# Side-chain swaps in a minibinder against a chalcone isomerase domain-containing protein

The starting design is a 64-residue, three-helix minibinder that sits mainly by its third helix on a chalcone isomerase domain-containing protein from Gammaproteobacteria. All structures are modeled, so every effect on binding is a prediction rather than a measurement.

Target sequence: MGDLVRTGLFACLLMLFPAQAEPMLNWRQWPSVGNASLSWLWFDIYHSTLRTPDGVYLSEAAPLALQIQYLRNISAQELLDATREQWQKLGYSKAQIEVWLLELSAIFPSVEEGDQLVYVSAGEHGRFYFQPQGQAHFHSLGHISESTLNRAFIAIWLSPQTAYPKLRRQLIGAS

Starting design: MLTDIFTDEEIAKLKELAKKALEAKDSGDKEKYQAEFEDYMLRVSGLDIDTLVLPMAAYFYNEL

Modelled complex:
Amino acid sequence: MGDLVRTGLFACLLMLFPAQAEPMLNWRQWPSVGNASLSWLWFDIYHSTLRTPDGVYLSEAAPLALQIQYLRNISAQELLDATREQWQKLGYSKAQIEVWLLELSAIFPSVEEGDQLVYVSAGEHGRFYFQPQGQAHFHSLGHISESTLNRAFIAIWLSPQTAYPKLRRQLIGAS
Amino acid sequence: MLTDIFTDEEIAKLKELAKKALEAKDSGDKEKYQAEFEDYMLRVSGLDIDTLVLPMAAYFYNEL
Repeated sequence: MGDLVRTGLFACLLMLFPAQAEPMLNWRQWPSVGNASLSWLWFDIYHSTLRTPDGVYLSEAAPLALQIQYLRNISAQELLDATREQWQKLGYSKAQIEVWLLELSAIFPSVEEGDQLVYVSAGEHGRFYFQPQGQAHFHSLGHISESTLNRAFIAIWLSPQTAYPKLRRQLIGAS
Repeated sequence: MLTDIFTDEEIAKLKELAKKALEAKDSGDKEKYQAEFEDYMLRVSGLDIDTLVLPMAAYFYNEL
């Protein structure tokens, strides 16, 4: 009696949960929407690619992957400082920015030339993946579970008010 | 944050040096102004370009 009930519930639970997790893990197979390089003055900083499940960008609320390959060494603190500057330009309050940066400080790595950092958003939450240069696998660094932070992070590249309007046009395929 | 590192006068000098480097047609002049830009940044901030490039790009994008 007890064995049948536990076995049935266990099987149903497993079938429900694994299926929902797989779309986020497949981001590498998602077609590219567009790609863009960030350069400033004579400094080449990174290449970026926007991916979506069907290769079309409709909105920040839909599933997407922002894949960045770095062209130079960048410290975790420099990544946080750049995020602060972009959120300030987007008009977020100083108090909110500092709360969000504290959370990101537990996630952001220092990166070296050739490293990749990828943010995969499921629409309301997302996860960071990291691939050190020369290695085949991406591994999870951590995630954002709060929808306003998820939206604010994506906005750095994809908001119509982004400080990177040329980068945005190239990423979303508008050229 | 970057406005806490640089004064308005220092920002103006950085913009001047960047314009000279970007507009220089002679490679020697271009390299000279690029070096002056990086040296000035280090001198007034105590931070080298490798520490500042991404935040600076975020602050100055489309201005320089």

The binder's third helix lies between target strand residues Trp40, Phe43 and Ile45 and the helical target surface from Glu78 to Lys89. Its first two helices cover target loop residues Leu41 and Trp42. Each candidate is made from, and compared with, the best design so far. Residues are the binder's unless marked as the target's.

(1) Swapping valine 53 to glutamate, alanine 58 to serine and leucine 64 to alanine makes predicted affinity fall steeply. No reliable pose emerges. Val53 rested on target Phe43 and Ile45 beside target Glu78, a setting that probably disfavors a negative charge.

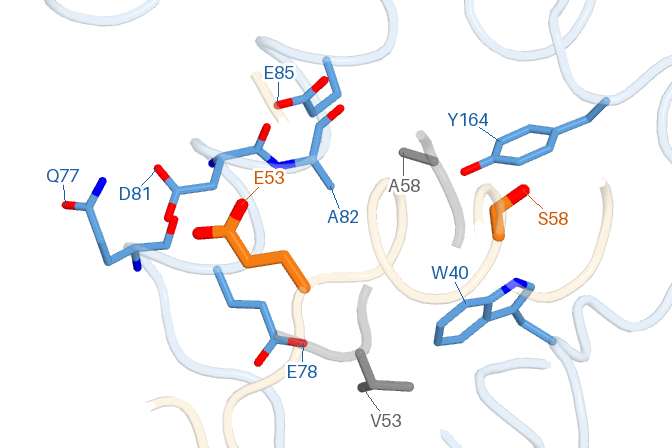
Alanine 58 to serine and valine 53 to glutamate, overlaid on the earlier pose near target Glu78 and Ala82, with old side chains gray, new ones orange and target residues blue. Here and below, any dashes link polar atoms that lie close in one sampled model; the description keeps to bonds found in a majority of the models.

(2) With methionine 1 to tyrosine, isoleucine 49 to leucine and valine 53 to glycine, the candidate is predicted to bind more weakly. Tyr1 adds a hydrogen bond to target Asp81, and Leu49 still meets target Phe43. Gly53, however, loses valine's packing against target Phe43, Ile45 and Arg72, which may outweigh the gains.

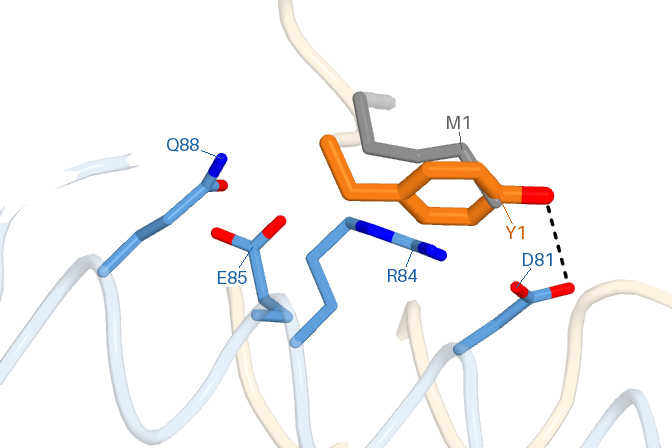
Methionine 1 to tyrosine, with target Asp81, Arg84, Glu85 and Gln88.

(3) Glutamine 34 to glycine and tyrosine 61 to phenylalanine together lower predicted affinity. Gly34 only grazes target Trp42, which glutamine covered, and the ring at 61 shifts from target Leu38 and Tyr164 to target Ala163. Glycine may also loosen the second helix.

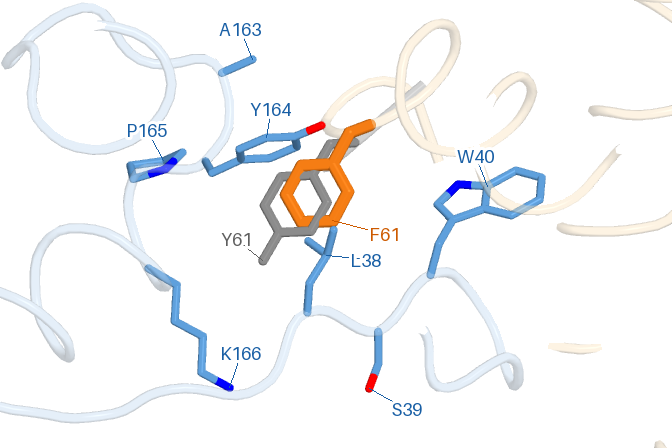
Tyrosine 61 to phenylalanine, with target Leu38, Ala163 and Tyr164.

(4) This candidate swaps valine 53 to glutamine, alanine 57 to lysine and alanine 58 to glutamine, and is predicted to bind far more weakly. Its placement is uncertain. The alanines sat against target Trp40 and Ala82, where long polar side chains may not fit.

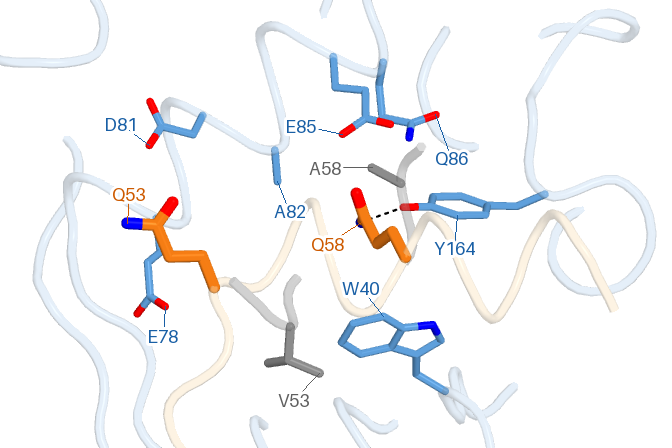
Alanine 58 and valine 53 to glutamine, with target Trp40, Glu78 and Ala82.

(5) After leucine 2 to proline, aspartate 50 to serine and leucine 64 to glycine, predicted affinity falls. Each swap removes an interaction that could matter: Leu2's backbone hydrogen bond to target Glu85, Asp50's salt bridge to target Arg72, and Leu64's packing against target Trp40 and Leu41.

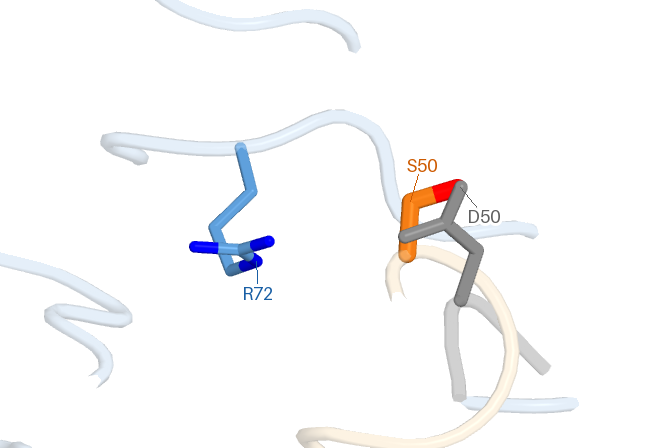
Aspartate 50 to serine, with target Arg72.

(6) Glutamate 38 to tyrosine, isoleucine 49 to leucine and proline 55 to lysine leave predicted affinity about the same. Tyr38 preserves the hydrogen bond to target Trp42. Lys55 trades proline's packing against the target helix for a salt bridge to target Asp81, so gains and losses may cancel.

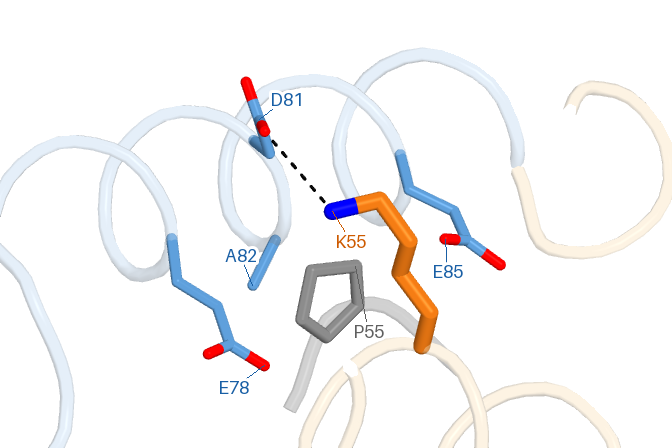
Proline 55 to lysine, with target Glu78, Asp81 and Ala82.

(7) Combining alanine 18 to tryptophan, aspartate 50 to tyrosine and tyrosine 59 to glutamine lowers predicted affinity sharply. The model offers no trustworthy pose. Tyrosine cannot replace aspartate's charge pairing with target Arg72, and tryptophan may crowd target Leu41, where alanine fitted.

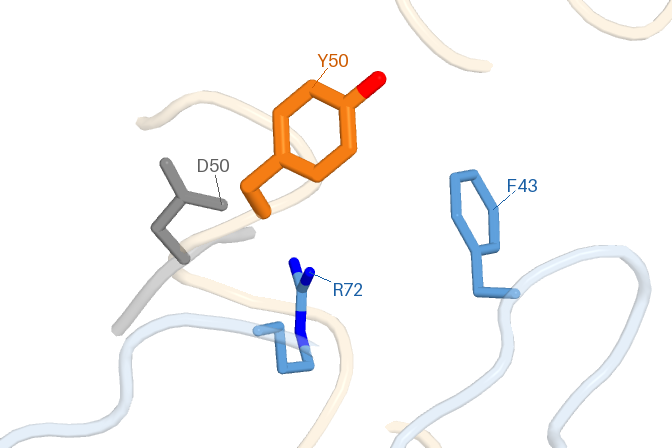
Aspartate 50 to tyrosine, with target Phe43 and Arg72.

(8) A candidate carrying leucine 22 to valine, valine 53 to threonine and asparagine 62 to valine is predicted to bind much more weakly. It cannot be placed reliably. Of the replaced residues, only Val53 made substantial contact, suggesting that a hydroxyl is unwelcome beside target Phe43 and Ile45 even when valine's shape is kept.

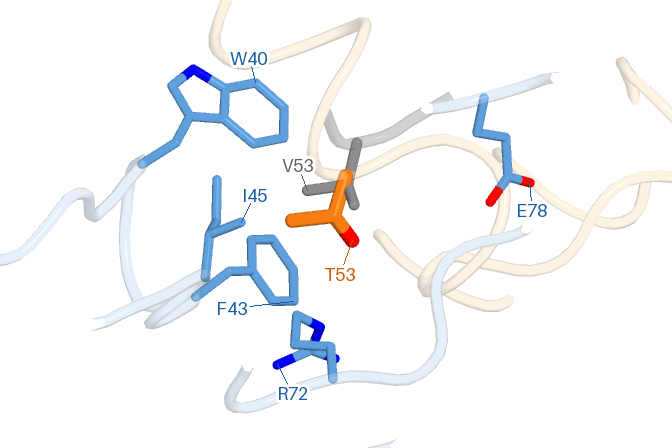
Valine 53 to threonine, with target Phe43, Ile45 and Arg72.

(9) With glutamate 38 to isoleucine, isoleucine 49 to tryptophan and tyrosine 59 to phenylalanine, predicted affinity falls. Trp49 still reaches target Phe43, but position 38 loses that contact and its hydrogen bond to target Trp42. Phe59 keeps the backbone bond to target Lys89 while leaving target Glu85. Either set of losses could contribute.

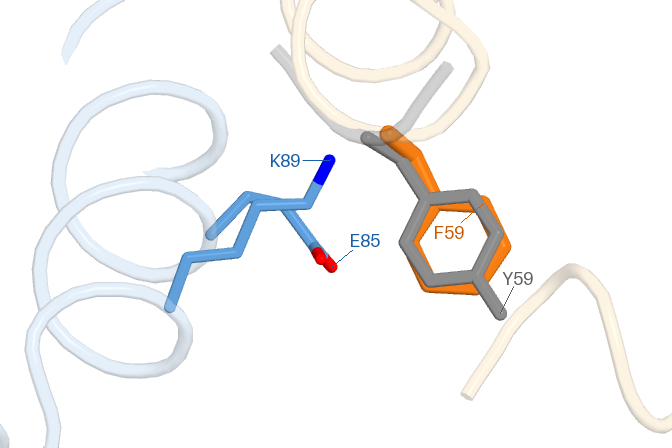
Tyrosine 59 to phenylalanine, with target Glu85 and Lys89.

(10) Phenylalanine 37 to methionine, glutamate 38 to lysine and leucine 54 to serine produce a large fall in predicted affinity. No dependable pose is found. Leu54 filled a hydrophobic pocket among target Ile45, Ile74, Leu79 and Ala82, which small, polar serine probably cannot do. The accompanying swaps may disturb contacts with target Trp42.

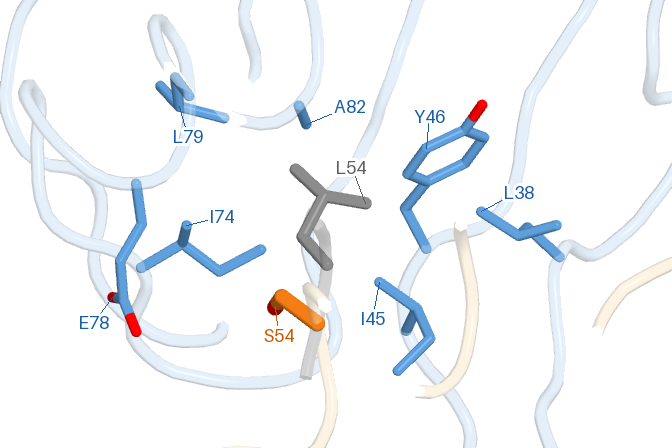
Leucine 54 to serine, with target Ile45, Ile74, Leu79 and Ala82.

(11) With aspartate 50 to glutamate and leucine 64 to isoleucine, predicted affinity rises. Glu50 retains the salt bridge to target Arg72, perhaps more comfortably given its longer reach. Ile64 keeps target Leu41 but leaves target Trp40, while Leu22 and Ala58 gain packing against target Leu41 and Glu85, respectively. The swaps' effects cannot be separated, and both are carried forward.

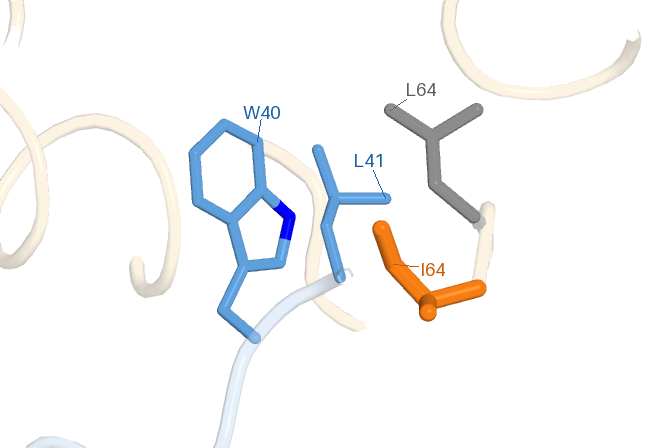
Leucine 64 to isoleucine, with target Trp40 and Leu41.

(12) Swapping glutamate 9 to alanine and proline 55 to asparagine makes little difference to predicted affinity. Position 9 has no lasting target contact. Asn55 replaces proline's packing with a hydrogen bond to the backbone of target Ala82, apparently an even trade. Neither swap is kept here.

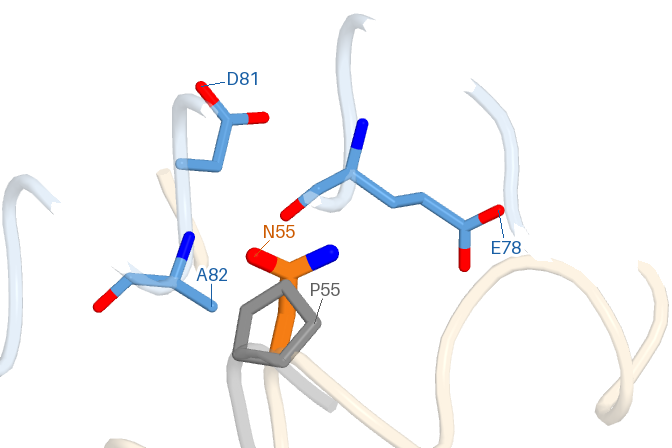
Proline 55 to asparagine, with target Glu78, Asp81 and Ala82.

(13) The candidate with valine 44 to alanine, leucine 54 to phenylalanine and proline 55 to asparagine is predicted to bind more tightly. In the best design so far, Leu54 touched target Ile45, Ile74 and Ala82; Phe54 also reaches target Tyr46, Glu78 and Leu79. Asn55 bonds to the backbone of target Glu78, and position 44 stays off the interface. Fuller occupation of the pocket is a plausible cause, though not an isolated one. All three swaps are carried forward.

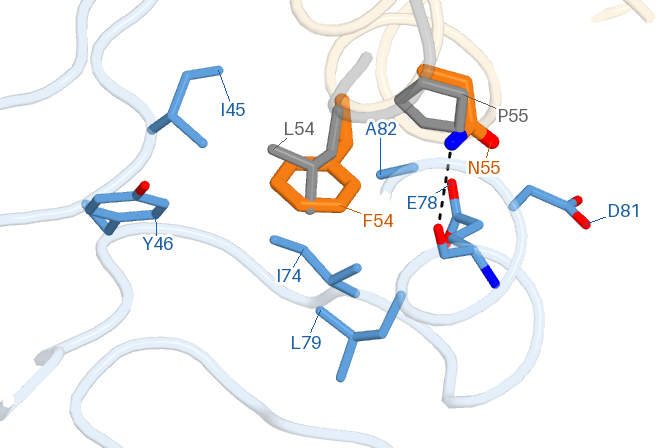
Leucine 54 to phenylalanine and proline 55 to asparagine, with target Ile45, Tyr46, Glu78 and Leu79.

(14) After isoleucine 49 to methionine, phenylalanine 60 to tyrosine and tyrosine 61 to histidine, predicted affinity holds roughly steady. Met49 stays against target Phe43. Tyr60 largely withdraws from target Trp40, but Phe37 and Met41 now meet that ring and His61 bonds to the backbone of target Ala163, possibly compensating. The swaps are not kept.

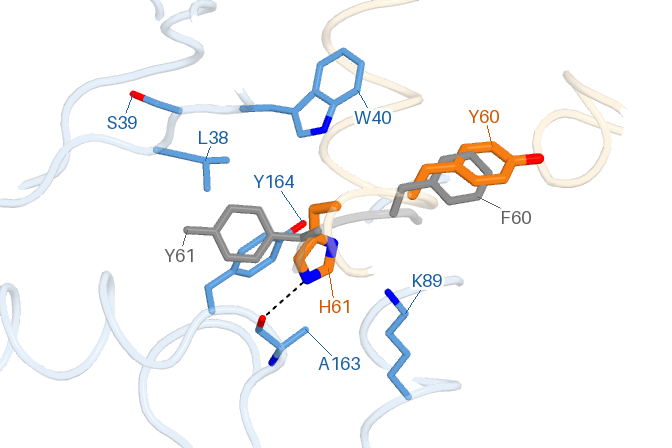
Tyrosine 61 to histidine and phenylalanine 60 to tyrosine, with target Trp40, Ala163 and Tyr164.

(15) Asparagine 55 to aspartate, methionine 56 to isoleucine and alanine 58 to leucine give a candidate predicted to bind far more weakly. Asp55 replaces a hydrogen bond with likely repulsion from target Glu78. The bulkier Leu58 loses the backbone bonds to target Gln86 and Lys89, whereas Ile56 still touches target Trp40.

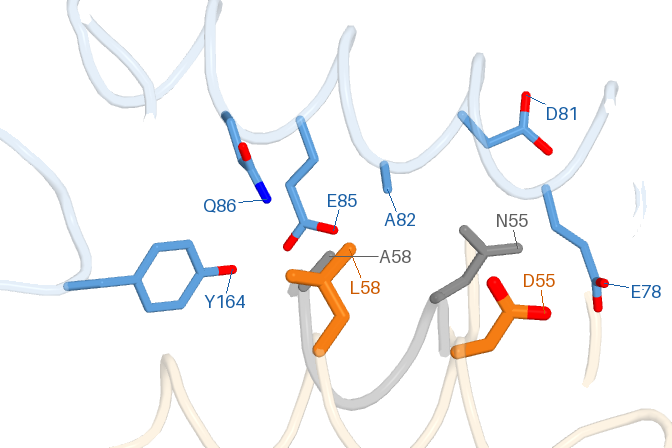
Alanine 58 to leucine and asparagine 55 to aspartate, with target Glu78, Ala82 and Gln86.

(16) With alanine 18 to tyrosine and tyrosine 61 to leucine, predicted affinity falls steeply. Tyr18 still meets target Leu41, and Leu61 keeps target Tyr164 but loses target Leu38. Hydrogen bonds from Asn55 and Tyr59 to target Glu78 and Lys89 also disappear, suggesting that the third helix shifts.

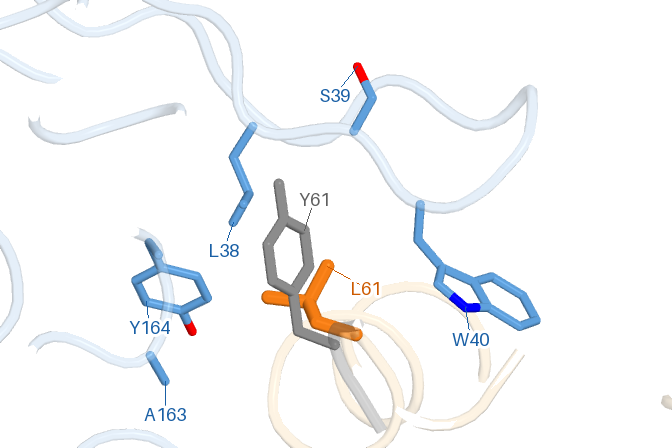
Tyrosine 61 to leucine, with target Leu38, Trp40 and Tyr164.

(17) Leucine 2 to isoleucine, threonine 51 to serine and asparagine 62 to glycine raise predicted affinity. None of the new residues makes firm target contact, and Asn62's hydrogen bond to the backbone of target Ala163 is lost. Tyr61 and Ala58 gain packing against target Trp40 and Glu85, respectively, while Val53 and Ile64 lose some. The contacts do not clearly explain the result. All three swaps are carried forward.

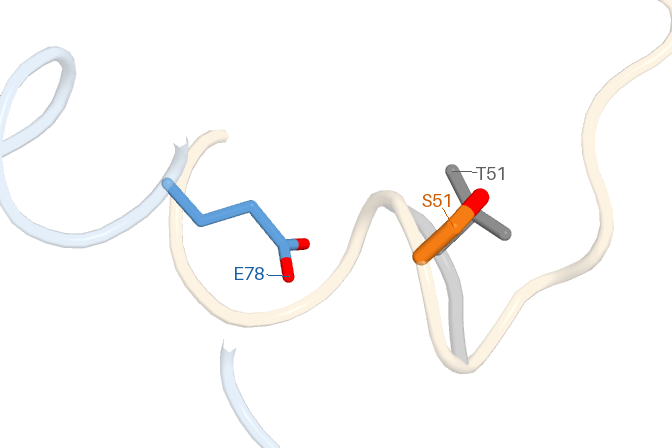
Threonine 51 to serine, with target Glu78.

(18) Swapping alanine 12 to glutamate and lysine 32 to arginine leaves predicted affinity essentially unchanged. Neither position engages the target before or after, and neither swap is kept.

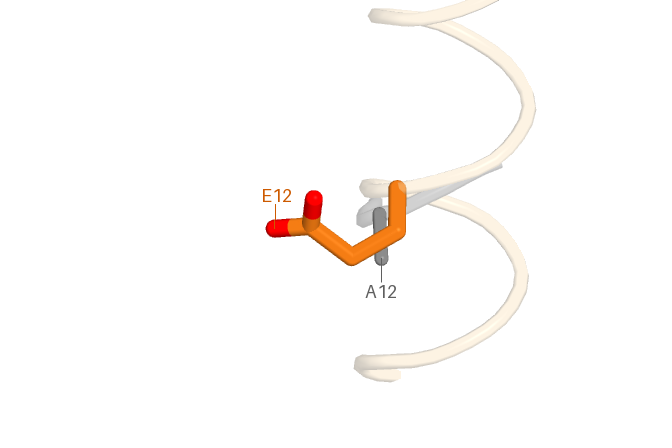
Alanine 12 to glutamate, with no target residue near enough to draw.

The best design overall is candidate 17, which accumulates the swaps of candidates 11, 13 and 17. It is predicted to bind far more tightly than the starting design, with a confidently modeled interface.

Final design: MITDIFTDEEIAKLKELAKKALEAKDSGDKEKYQAEFEDYMLRASGLDIESLVFNMAAYFYGEI

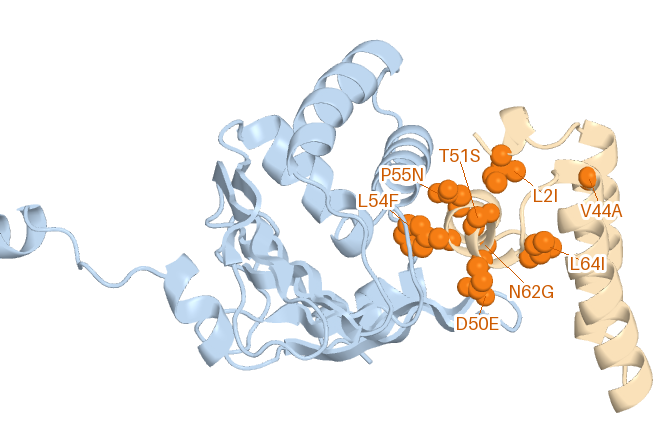
The final complex, with the target pale blue, the binder pale orange and side chains that differ from the start as orange spheres.

The predictions favor a third helix with a hydrophobic center, although grouped swaps make each position's preference an inference. Position 54 suits a large nonpolar side chain, with phenylalanine filling the pocket around target Ile45, Tyr46 and Leu79. Valine suits 53, a hydrophobic residue at 49 covers target Phe43, and Met56, Ala57, Phe60, Tyr61 and Ile64 surround target Trp40. Alanine at 58 lets the backbone reach target Gln86 and Lys89.

Around this center, the predictions favor an acid at 50 for target Arg72, neutral asparagine at 55 beside target Glu78, and Phe37 together with a hydrogen-bonding residue at 38 against target Trp42. They disfavor polar residues or glycine at 53, a small polar residue at 54, negative charge at 55, and added bulk at 18, 57 or 58.